The target is FlgN, a bacterial protein known as an export chaperone for flagellar components. Its site is mostly helical and mixes nonpolar patches with charged side chains. The binder is a 63-residue helical miniprotein.

Target sequence: MLPVTANRKNGKLDNLAEEILRERAVVLSRAGFAVSDILDSTTRLEKEIEKKLHLLKTLNGTDIDKLSQGENAICAEINVLIEKFNAACEKAQLKYYYLIVTREAMGLYKHEYVQEIYQIPQKKKKVQL

Starting binder: MSEFEEFFEKALKKGNREVAALVLAVKELAERRGIPPKIALRALRSALEEFKEEEEEEEEEEQ

Predicted starting complex, target first:
């Protein structure tokens, strides 16, 4: 008598709770996709910057003392990439803020683990001649 | 509990932000609402299947 009725009610409540939890968790995860996409681009830009910095170092043996026309062109290319990288960092912080607002709307106020997921890099200084 | 933390750490190590964020969201929302871990794991599994379906759409259909 009792066990059959209790199991049926628990199953319906469990299914509802499961569905609500799933829907909200997916919303939060997808809100982070925008941040993740930008962070992927910062990673690609960072690798490109490192590659050109390495090329620059192999050409002159040290960074800056005696630059040629070719080294000046590489520095200009690096600085364009740095500008793009810094703009992406700013955009990532904006999208991260929107994620935080969404989390707080759902009652989540501790964001330390989210910061581990979405580690926004520091802006870079341009290279000088 | 520790199962969610294990899934979270594994996803972070692989650089899978989407899975890490999903695991975290399920854990935090379940804890806030007092939802039992058994139900939270079912929700996580269901959400992971949804992400898997999206991945299959981009490649080819798999069983």
């Amino acid at each position: 008598m009792l066990p059959v009725t209790a199991n049926r009610k628990n199953g319906k409540l469990d299914n509802l709770a499961e569905e609500i939890l799933r829907e909200r968790a997916v919303v939060l995860s997808r809100a982070g996709f925008a941040v993740s996409d930008i962070l992927d681009s910062t990673t690609r830009l960072e690798k490109e910057i490192e590659k050109k910095l390495h090329l620059l170092k192999t050409l002159n043996g040290t960074d800056i003392d005696k630059l040629s026309q070719g080294e000046n062109a590489i520095c200009a290319e690096i600085n364009v990439l740095i500008e793009k990288f810094n703009a992406a960092c700013e955009k990532a912080q904006l999208k991260y803020y929107y994620l935080i607002v969404t989390r707080e709307a759902m009652g989540l106020y501790k964001h330390e683990y989210v910061q581990e997921i979405y580690q926004i890099p520091q802006k870079k200084k341009k290279v000088q001649l | 509990m520790s199962e969610f933390e294990e899934f979270f750490e594994k996803a972070l190590k692989k650089g899978n932000r989407e899975v890490a964020a999903l695991v975290l969201a399920v854990k935090e929302l379940a804890e806030r609402r007092g939802i039992p871990p058994k139900i939270a794991l079912r929700a996580l599994r269901s959400a992971l299947e949804e992400f898997k379906e999206e991945e299959e759409e981009e490649e080819e259909e798999e069983q």

The site draws on target residues D14 to D40 and R103 to Y118. Binder helix 2 runs across it, with helices 1 and 3 touching on either side. All structures and outcomes here come from computation, not measurement. Each candidate is made from and compared with the incumbent, the best design so far.

## Candidate 1

Q: Is R32K/A40I likely to make the binder stickier toward the target?

A: No, likely far less sticky. In the incumbent, binder R32 on helix 2 hydrogen-bonds to the backbone of target M106 and rests against G107, while binder A40 on helix 3 only grazes target L21. Lysine may lack arginine's reach, or isoleucine may crowd its neighbours. The candidate cannot be placed reliably on the target, so neither idea can be checked.

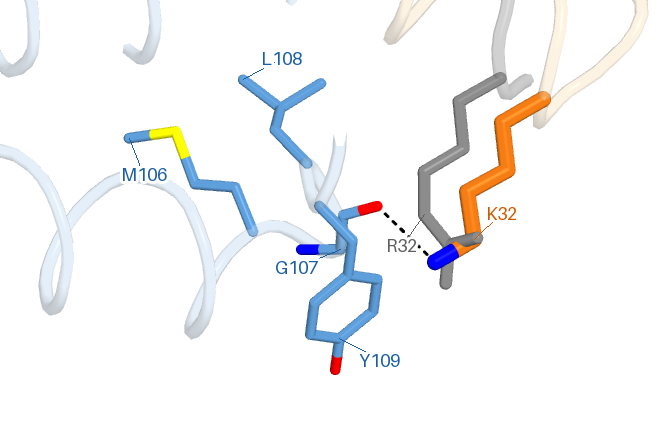
R32K beside target M106, G107 and L108, with the old side chain gray, the new one orange and target residues blue. Each close-up shows one of several predicted models, with close polar atoms joined by dashes; a bond that most other predictions lack is treated as absent in the text.

## Candidate 2

Q: Does A21M/I39Y favour or disfavour binding?

A: It is predicted to do neither, so the incumbent stays. On helix 2, binder A21 touches target S29, whereas methionine reaches target L28 and Y118. On helix 3, binder I39 lies against target D14 and E18, whereas tyrosine only brushes E18. Helix 1 also loses contact with target E116 and I117. Gains and losses may cancel.

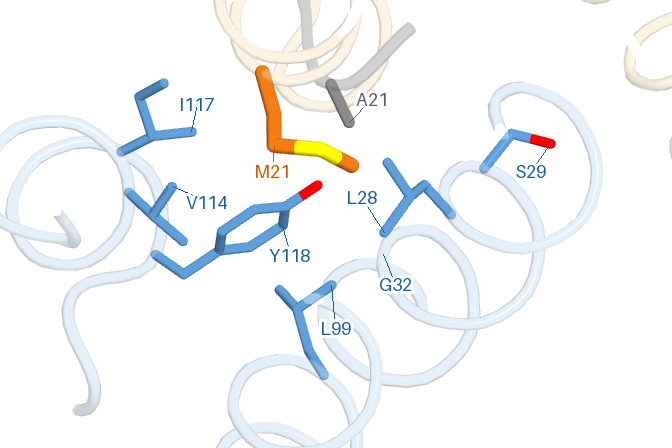
A21M with target L28, S29 and Y118.

## Candidate 3

Q: What is the call on L24F/E28D: keep, cut or indifferent?

A: Cut; predicted binding worsens greatly. Both positions are on helix 2. Binder L24 nestles against target Y113, V114 and I117, and binder E28 forms a salt bridge with target R103 while touching L108. Phenylalanine may be too bulky and aspartate too short, but no trustworthy complex emerges, and the effects cannot be separated.

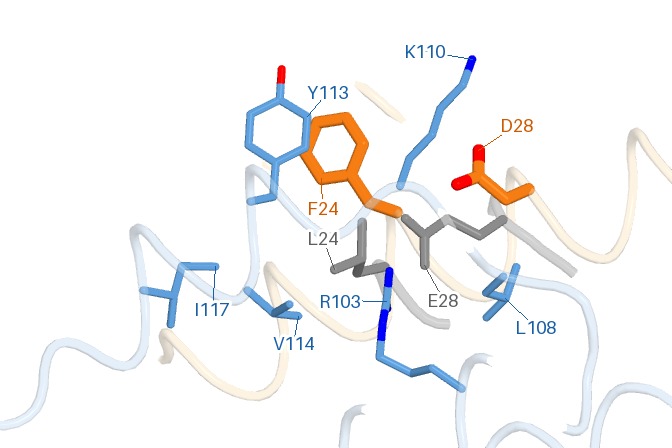
L24F/E28D with target R103, L108, Y113, V114 and I117.

## Candidate 4

Q: If the binder carried A21H, would its binding get stronger?

A: No, it is predicted to weaken sharply. Histidine trades the binder's contact with target S29 for a hydrogen bond to target R103. Meanwhile binder F8 and L12 both lose target I117, and L12 loses E116. Candidate 2 survives those same losses, so they cannot be the whole explanation. A rigid, polar ring may fit here less easily than flexible methionine.

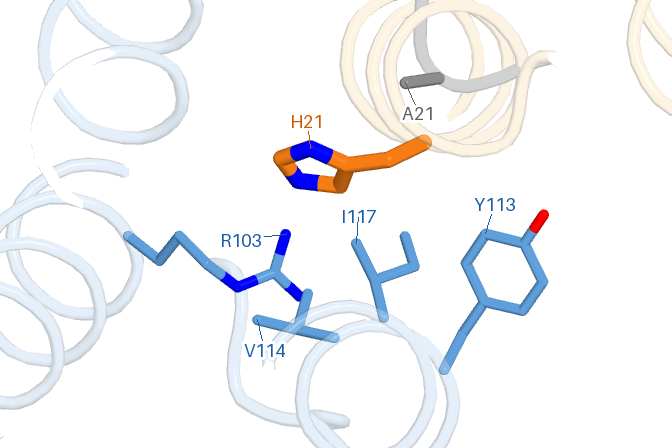
A21H with target R103, Y113, V114 and I117, the old binder laid onto the new pose.

## Candidate 5

Q: Is A43V likely to make the binder stickier?

A: No, likely much less sticky. On helix 3, valine touches the same target residues as alanine: E18, L21 and R22. Nearby, however, binder R42 loses its hydrogen bond to target N15, and binder V26 loses target L21. Binder R17 also lets go of the target S36 backbone. The branched side chain probably wedges apart a close fit.

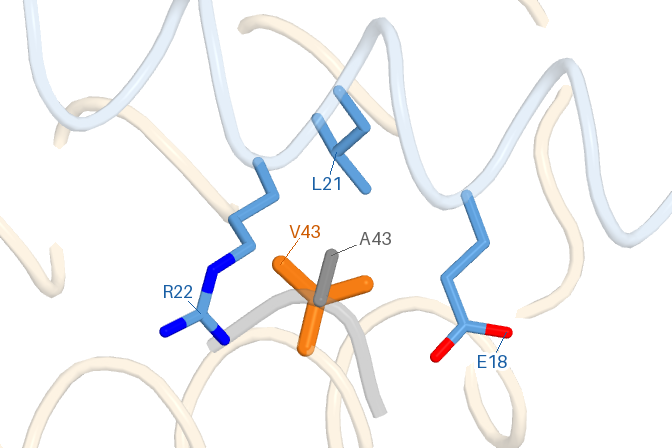
A43V with target E18, L21 and R22.

## Candidate 6

Q: Does A25V/E50A favour or disfavour binding?

A: It strongly disfavours predicted binding. Binder position 25, in the middle of helix 2, still meets target A25 and L28, though the neighbouring binder E18 and A21 lose target S29. On helix 3, alanine gives up the salt bridges from binder E50 to target R22 and R30. Crowding and lost charge pairing are both plausible causes.

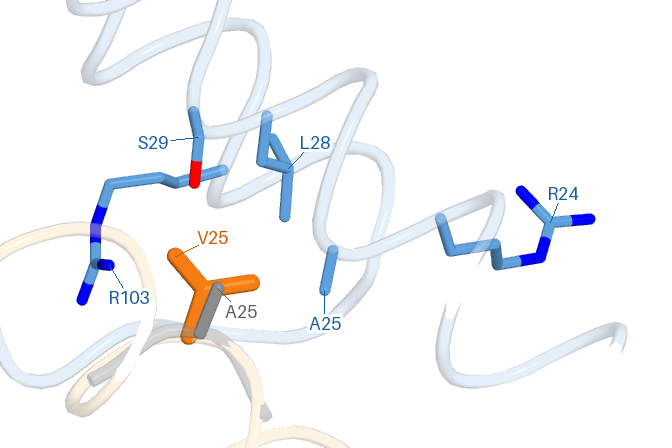
A25V with target A25, L28 and S29.

## Candidate 7

Q: Keep, cut or indifferent on R33H?

A: Indifferent; predicted binding is about flat, and the incumbent stays. Binder R33, at the end of helix 2, sits near the like charge of target R24. Histidine should ease that repulsion, but it makes only glancing contact with target R24 and M106. Perhaps water already screens the charges, leaving little to gain.

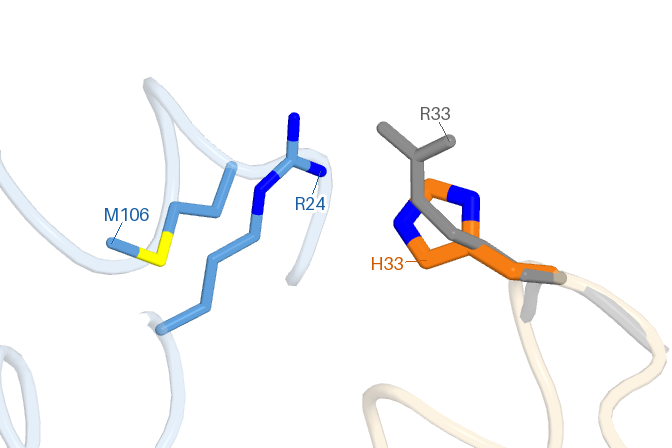
R33H with target R24 and M106.

## Candidate 8

Q: If the binder carried A25K, would its binding get stronger?

A: No, it is expected to weaken greatly. The methyl group of binder A25 fits against target A25 and L28. Lysine brings a long, charged chain to this nonpolar spot, with target R24 and R103 nearby. The model finds no dependable arrangement, so crowding and charge burial remain inferences.

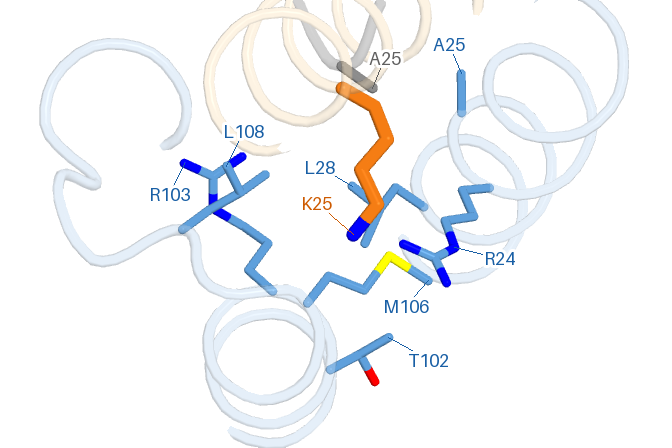
A25K with target R24, A25, L28 and R103, the variant laid onto the earlier design's pose.

## Candidate 9

Q: Is A25L likely to make the binder stickier?

A: No, likely far less sticky. Leucine keeps target A25 and L28 and adds S29. Yet binder E18 loses its backbone hydrogen bond to target S29, binder F51 loses that serine too, and binder R17 releases the target S36 backbone. Leucine is uncharged, so size is the likeliest problem shared with valine and lysine here.

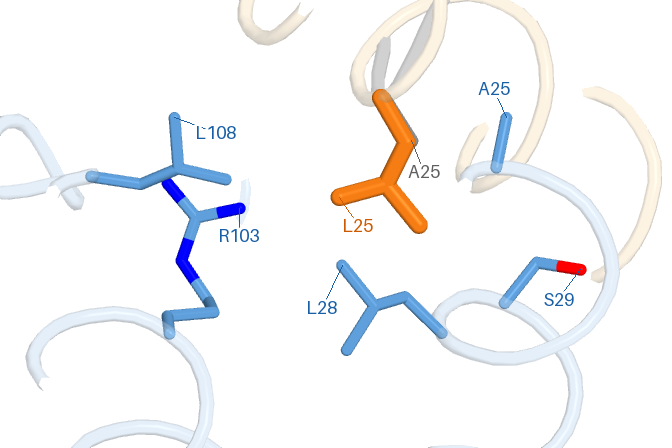
A25L with target A25, L28 and S29.

## Candidate 10

Q: Does E50D favour or disfavour binding?

A: It disfavours binding in the prediction. Binder E50 pairs with target R22 and R30, while aspartate holds only R22. The hydrogen bond from binder R17 to the target S36 backbone also goes. The charge is unchanged, which suggests that glutamate's extra carbon is what lets it span the arginines.

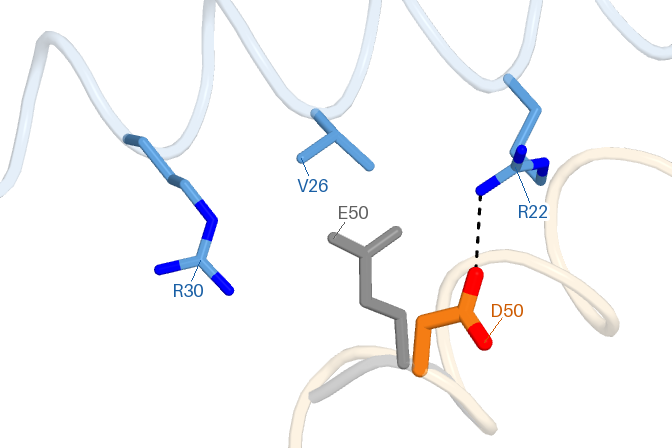
E50D with target R22, V26 and R30.

## Candidate 11

Q: What is the call on A21Y/E54Q?

A: Cut; computed binding worsens greatly. Tyrosine reaches target L28, S29, L99, V114, I117 and Y118, and hydrogen-bonds to R103. On helix 3, neutral glutamine loses binder E54's salt bridge with target R30, and binder F51 slips off target S29. Either replacement could be responsible. As with histidine, the ring may be hard to accommodate despite its new contacts.

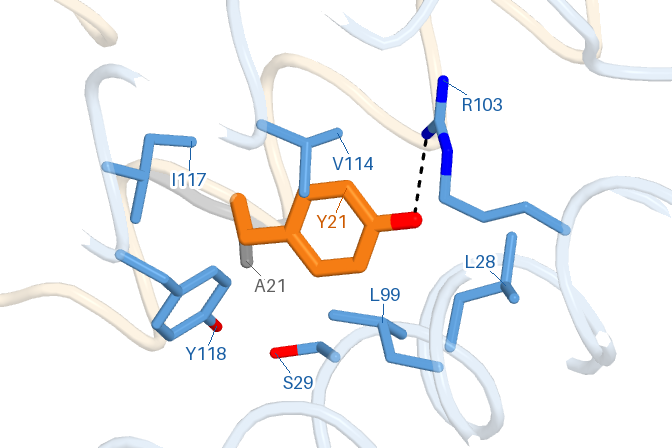
A21Y with target L28, S29, L99, R103, V114, I117 and Y118.

## Candidate 12

Q: If the binder carried A43V/F51N, would its binding get stronger?

A: No, it is predicted to become much weaker. Valine again meets target E18, L21 and R22. Further along helix 3, binder F51 lies against target S29 and F33, whereas the smaller, polar asparagine hardly reaches F33. Helix 1 loses target E116 and I117. Since A43V alone already does heavy predicted damage, the cost of F51N is unknown.

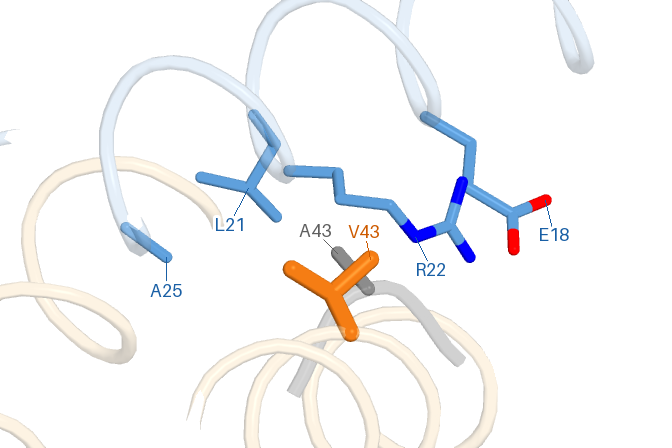
A43V with target E18, L21, R22 and A25.

## Candidate 13

Q: Is E18D likely to make the binder stickier?

A: No, likely less sticky. Binder E18, early in helix 2, leans on target F33 and hydrogen-bonds through its backbone to S29. Aspartate keeps the ring contact but loses that bond, and binder A21, L22 and V26 each shed some contact with the target. The shorter side chain may seat the helix less well while keeping the same negative charge.

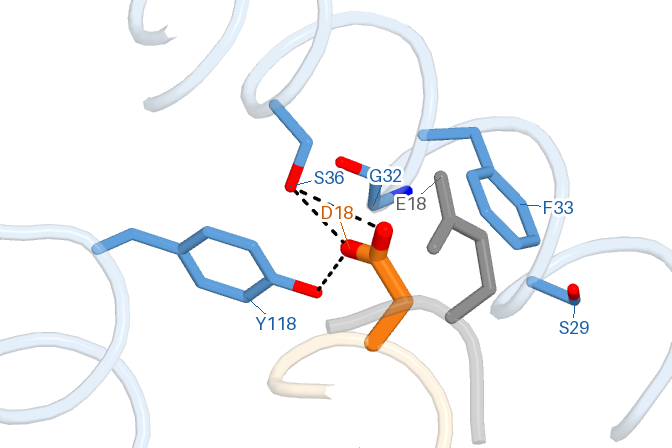
E18D with target S29, F33 and S36.

## Candidate 14

Q: Does I39R/A43G favour or disfavour binding?

A: It heavily disfavours modelled binding. Arginine hydrogen-bonds to the backbone of target D14 but gives up isoleucine's contact with target E18. Glycine loses target L21 and scarcely meets E18 and R22, and helix 1 comes away from target E116 and I117. Glycine may leave a gap and loosen helix 3, though its share is not isolated.

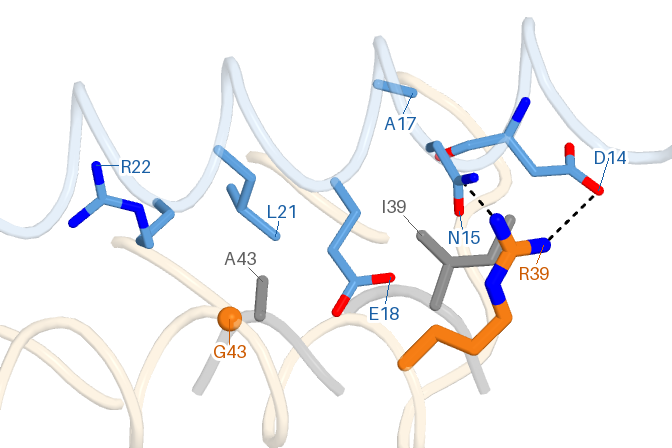
I39R/A43G with target D14, E18, L21 and R22.

## Candidate 15

Q: Keep, cut or indifferent on E18K?

A: Keep; predicted binding improves, and this becomes the incumbent. Lysine stays against target F33 and forms a salt bridge with target D37. Like aspartate, it loses the backbone hydrogen bond to target S29, and binder A21 and L22 lose some contacts, so those appear dispensable given compensation. A long, positive side chain probably suits this acidic stretch better than either acid.

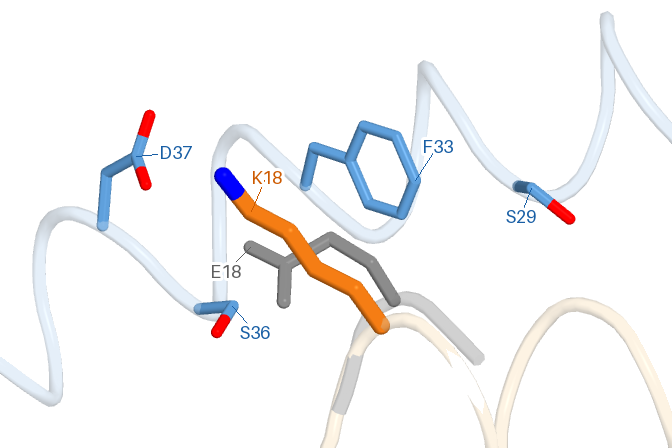
E18K with target S29, F33, S36 and D37.

## Candidate 16

Q: If the binder also carried L12M, would its binding get stronger?

A: No, predicted binding stays about the same, and leucine is retained. On helix 1, methionine touches target E116 and I117 just as leucine does. The side chains are similar in size and both nonpolar, and this patch seems to accept either.

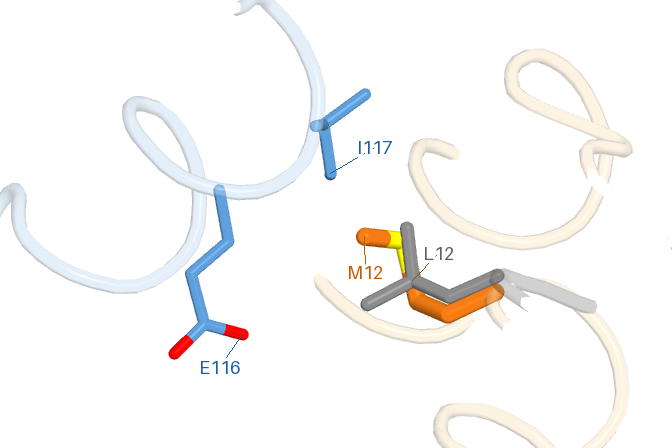
L12M with target E116 and I117.

## Candidate 17

Q: Is F8Y/L22I likely to make the binder stickier?

A: Yes, likely stickier, and both replacements join E18K in the new incumbent. On helix 1, tyrosine keeps phenylalanine's contacts with target Y113 and I117 and adds hydrogen bonds to target E116 and the Y113 backbone. Binder E5 also gains a hydrogen bond to target Y113. On helix 2, isoleucine meets target F33, where leucine meets target A25. The added hydroxyl is an appealing explanation, but neither replacement is tested alone.

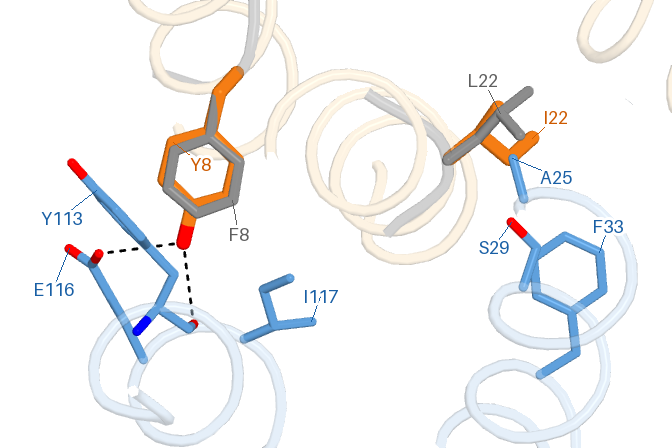
F8Y/L22I with target A25, F33, Y113, E116 and I117.

## Candidate 18

Q: Does L12T/A20E favour or disfavour binding?

A: It is predicted to disfavour binding severely. In the incumbent, binder L12 covers target E116 and I117, and binder A20 on helix 2 just skims I117. Threonine offers less nonpolar surface, and glutamate may push a charge against that isoleucine. With no credible bound structure, the cause stays uncertain.

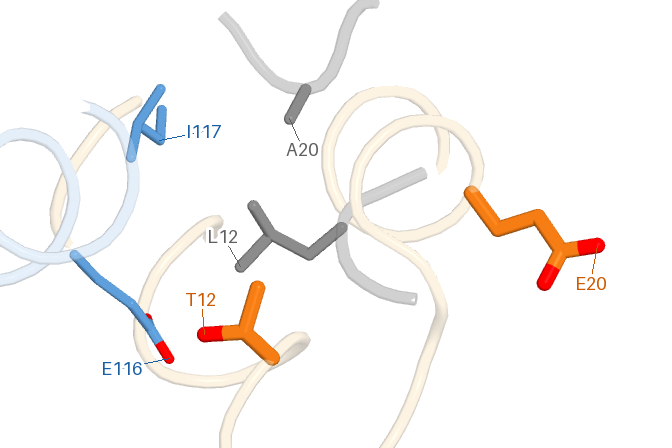
L12T/A20E with target E116 and I117, the variant laid onto the earlier design's pose.

## Candidate 19

Q: What is the call on S46K?

A: Indifferent; computed binding is roughly flat, so serine stays. Lysine preserves this helix 3 position's contact with target R22 and adds a salt bridge to target E18. However, binder L29 loses target L21, and binder F51 loses target V26 and S29. Those losses, or the nearby positive charge of target R22, may offset the new pair.

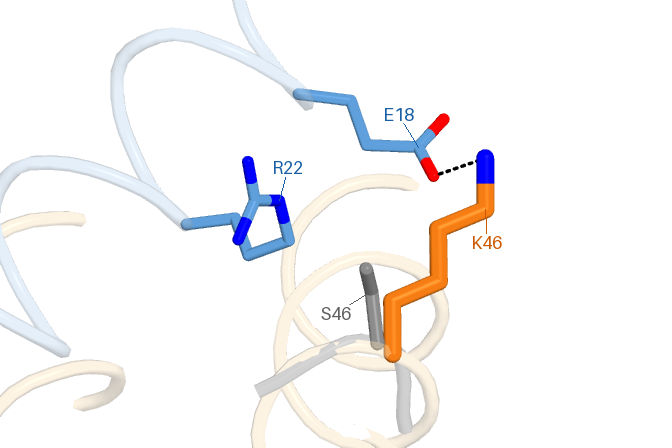
S46K with target E18 and R22.

## The resulting design

The best design is candidate 17, carrying F8Y/E18K/L22I. It is predicted to bind far better than the starting binder, and its interface is modelled with confidence.

Final binder: MSEFEEFYEKALKKGNRKVAAIVLAVKELAERRGIPPKIALRALRSALEEFKEEEEEEEEEEQ

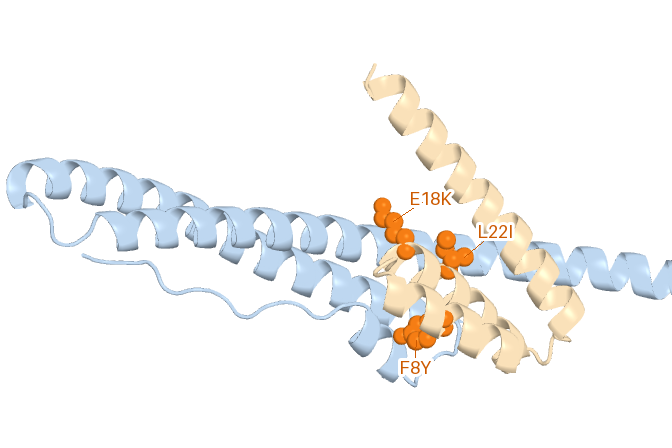
The whole final complex, with the target pale blue, the binder pale orange and side chains that differ from the start as orange spheres.

## What this target wants

The predictions favour a close-fitting nonpolar centre. Binder L24 meets target Y113 and V114, while binder V26, L29, A30 and I35 gather around target L21. Binder positions 25 and 43 do best as alanine, and position 21 does better with alanine or perhaps methionine than with the rings tried.

Around that centre, they favour long side chains of complementary charge: binder K18 for target D37, and binder E50 for target R22 and R30. The model also pairs binder R17, E28, R42 and E54 with target D40, R103, E18 and R30 respectively, though none is tested alone.

On helix 1, they favour leucine or methionine at binder position 12, against target E116 and I117. Binder Y8, which can both stack against the target and hydrogen-bond to it, is favoured together with I22. That isoleucine and binder F51 both meet target F33.

The predictions argue against enlarging the closely fitted alanines, shortening the glutamates, or counting on a new hydrogen bond or salt bridge when it disturbs the surrounding fit.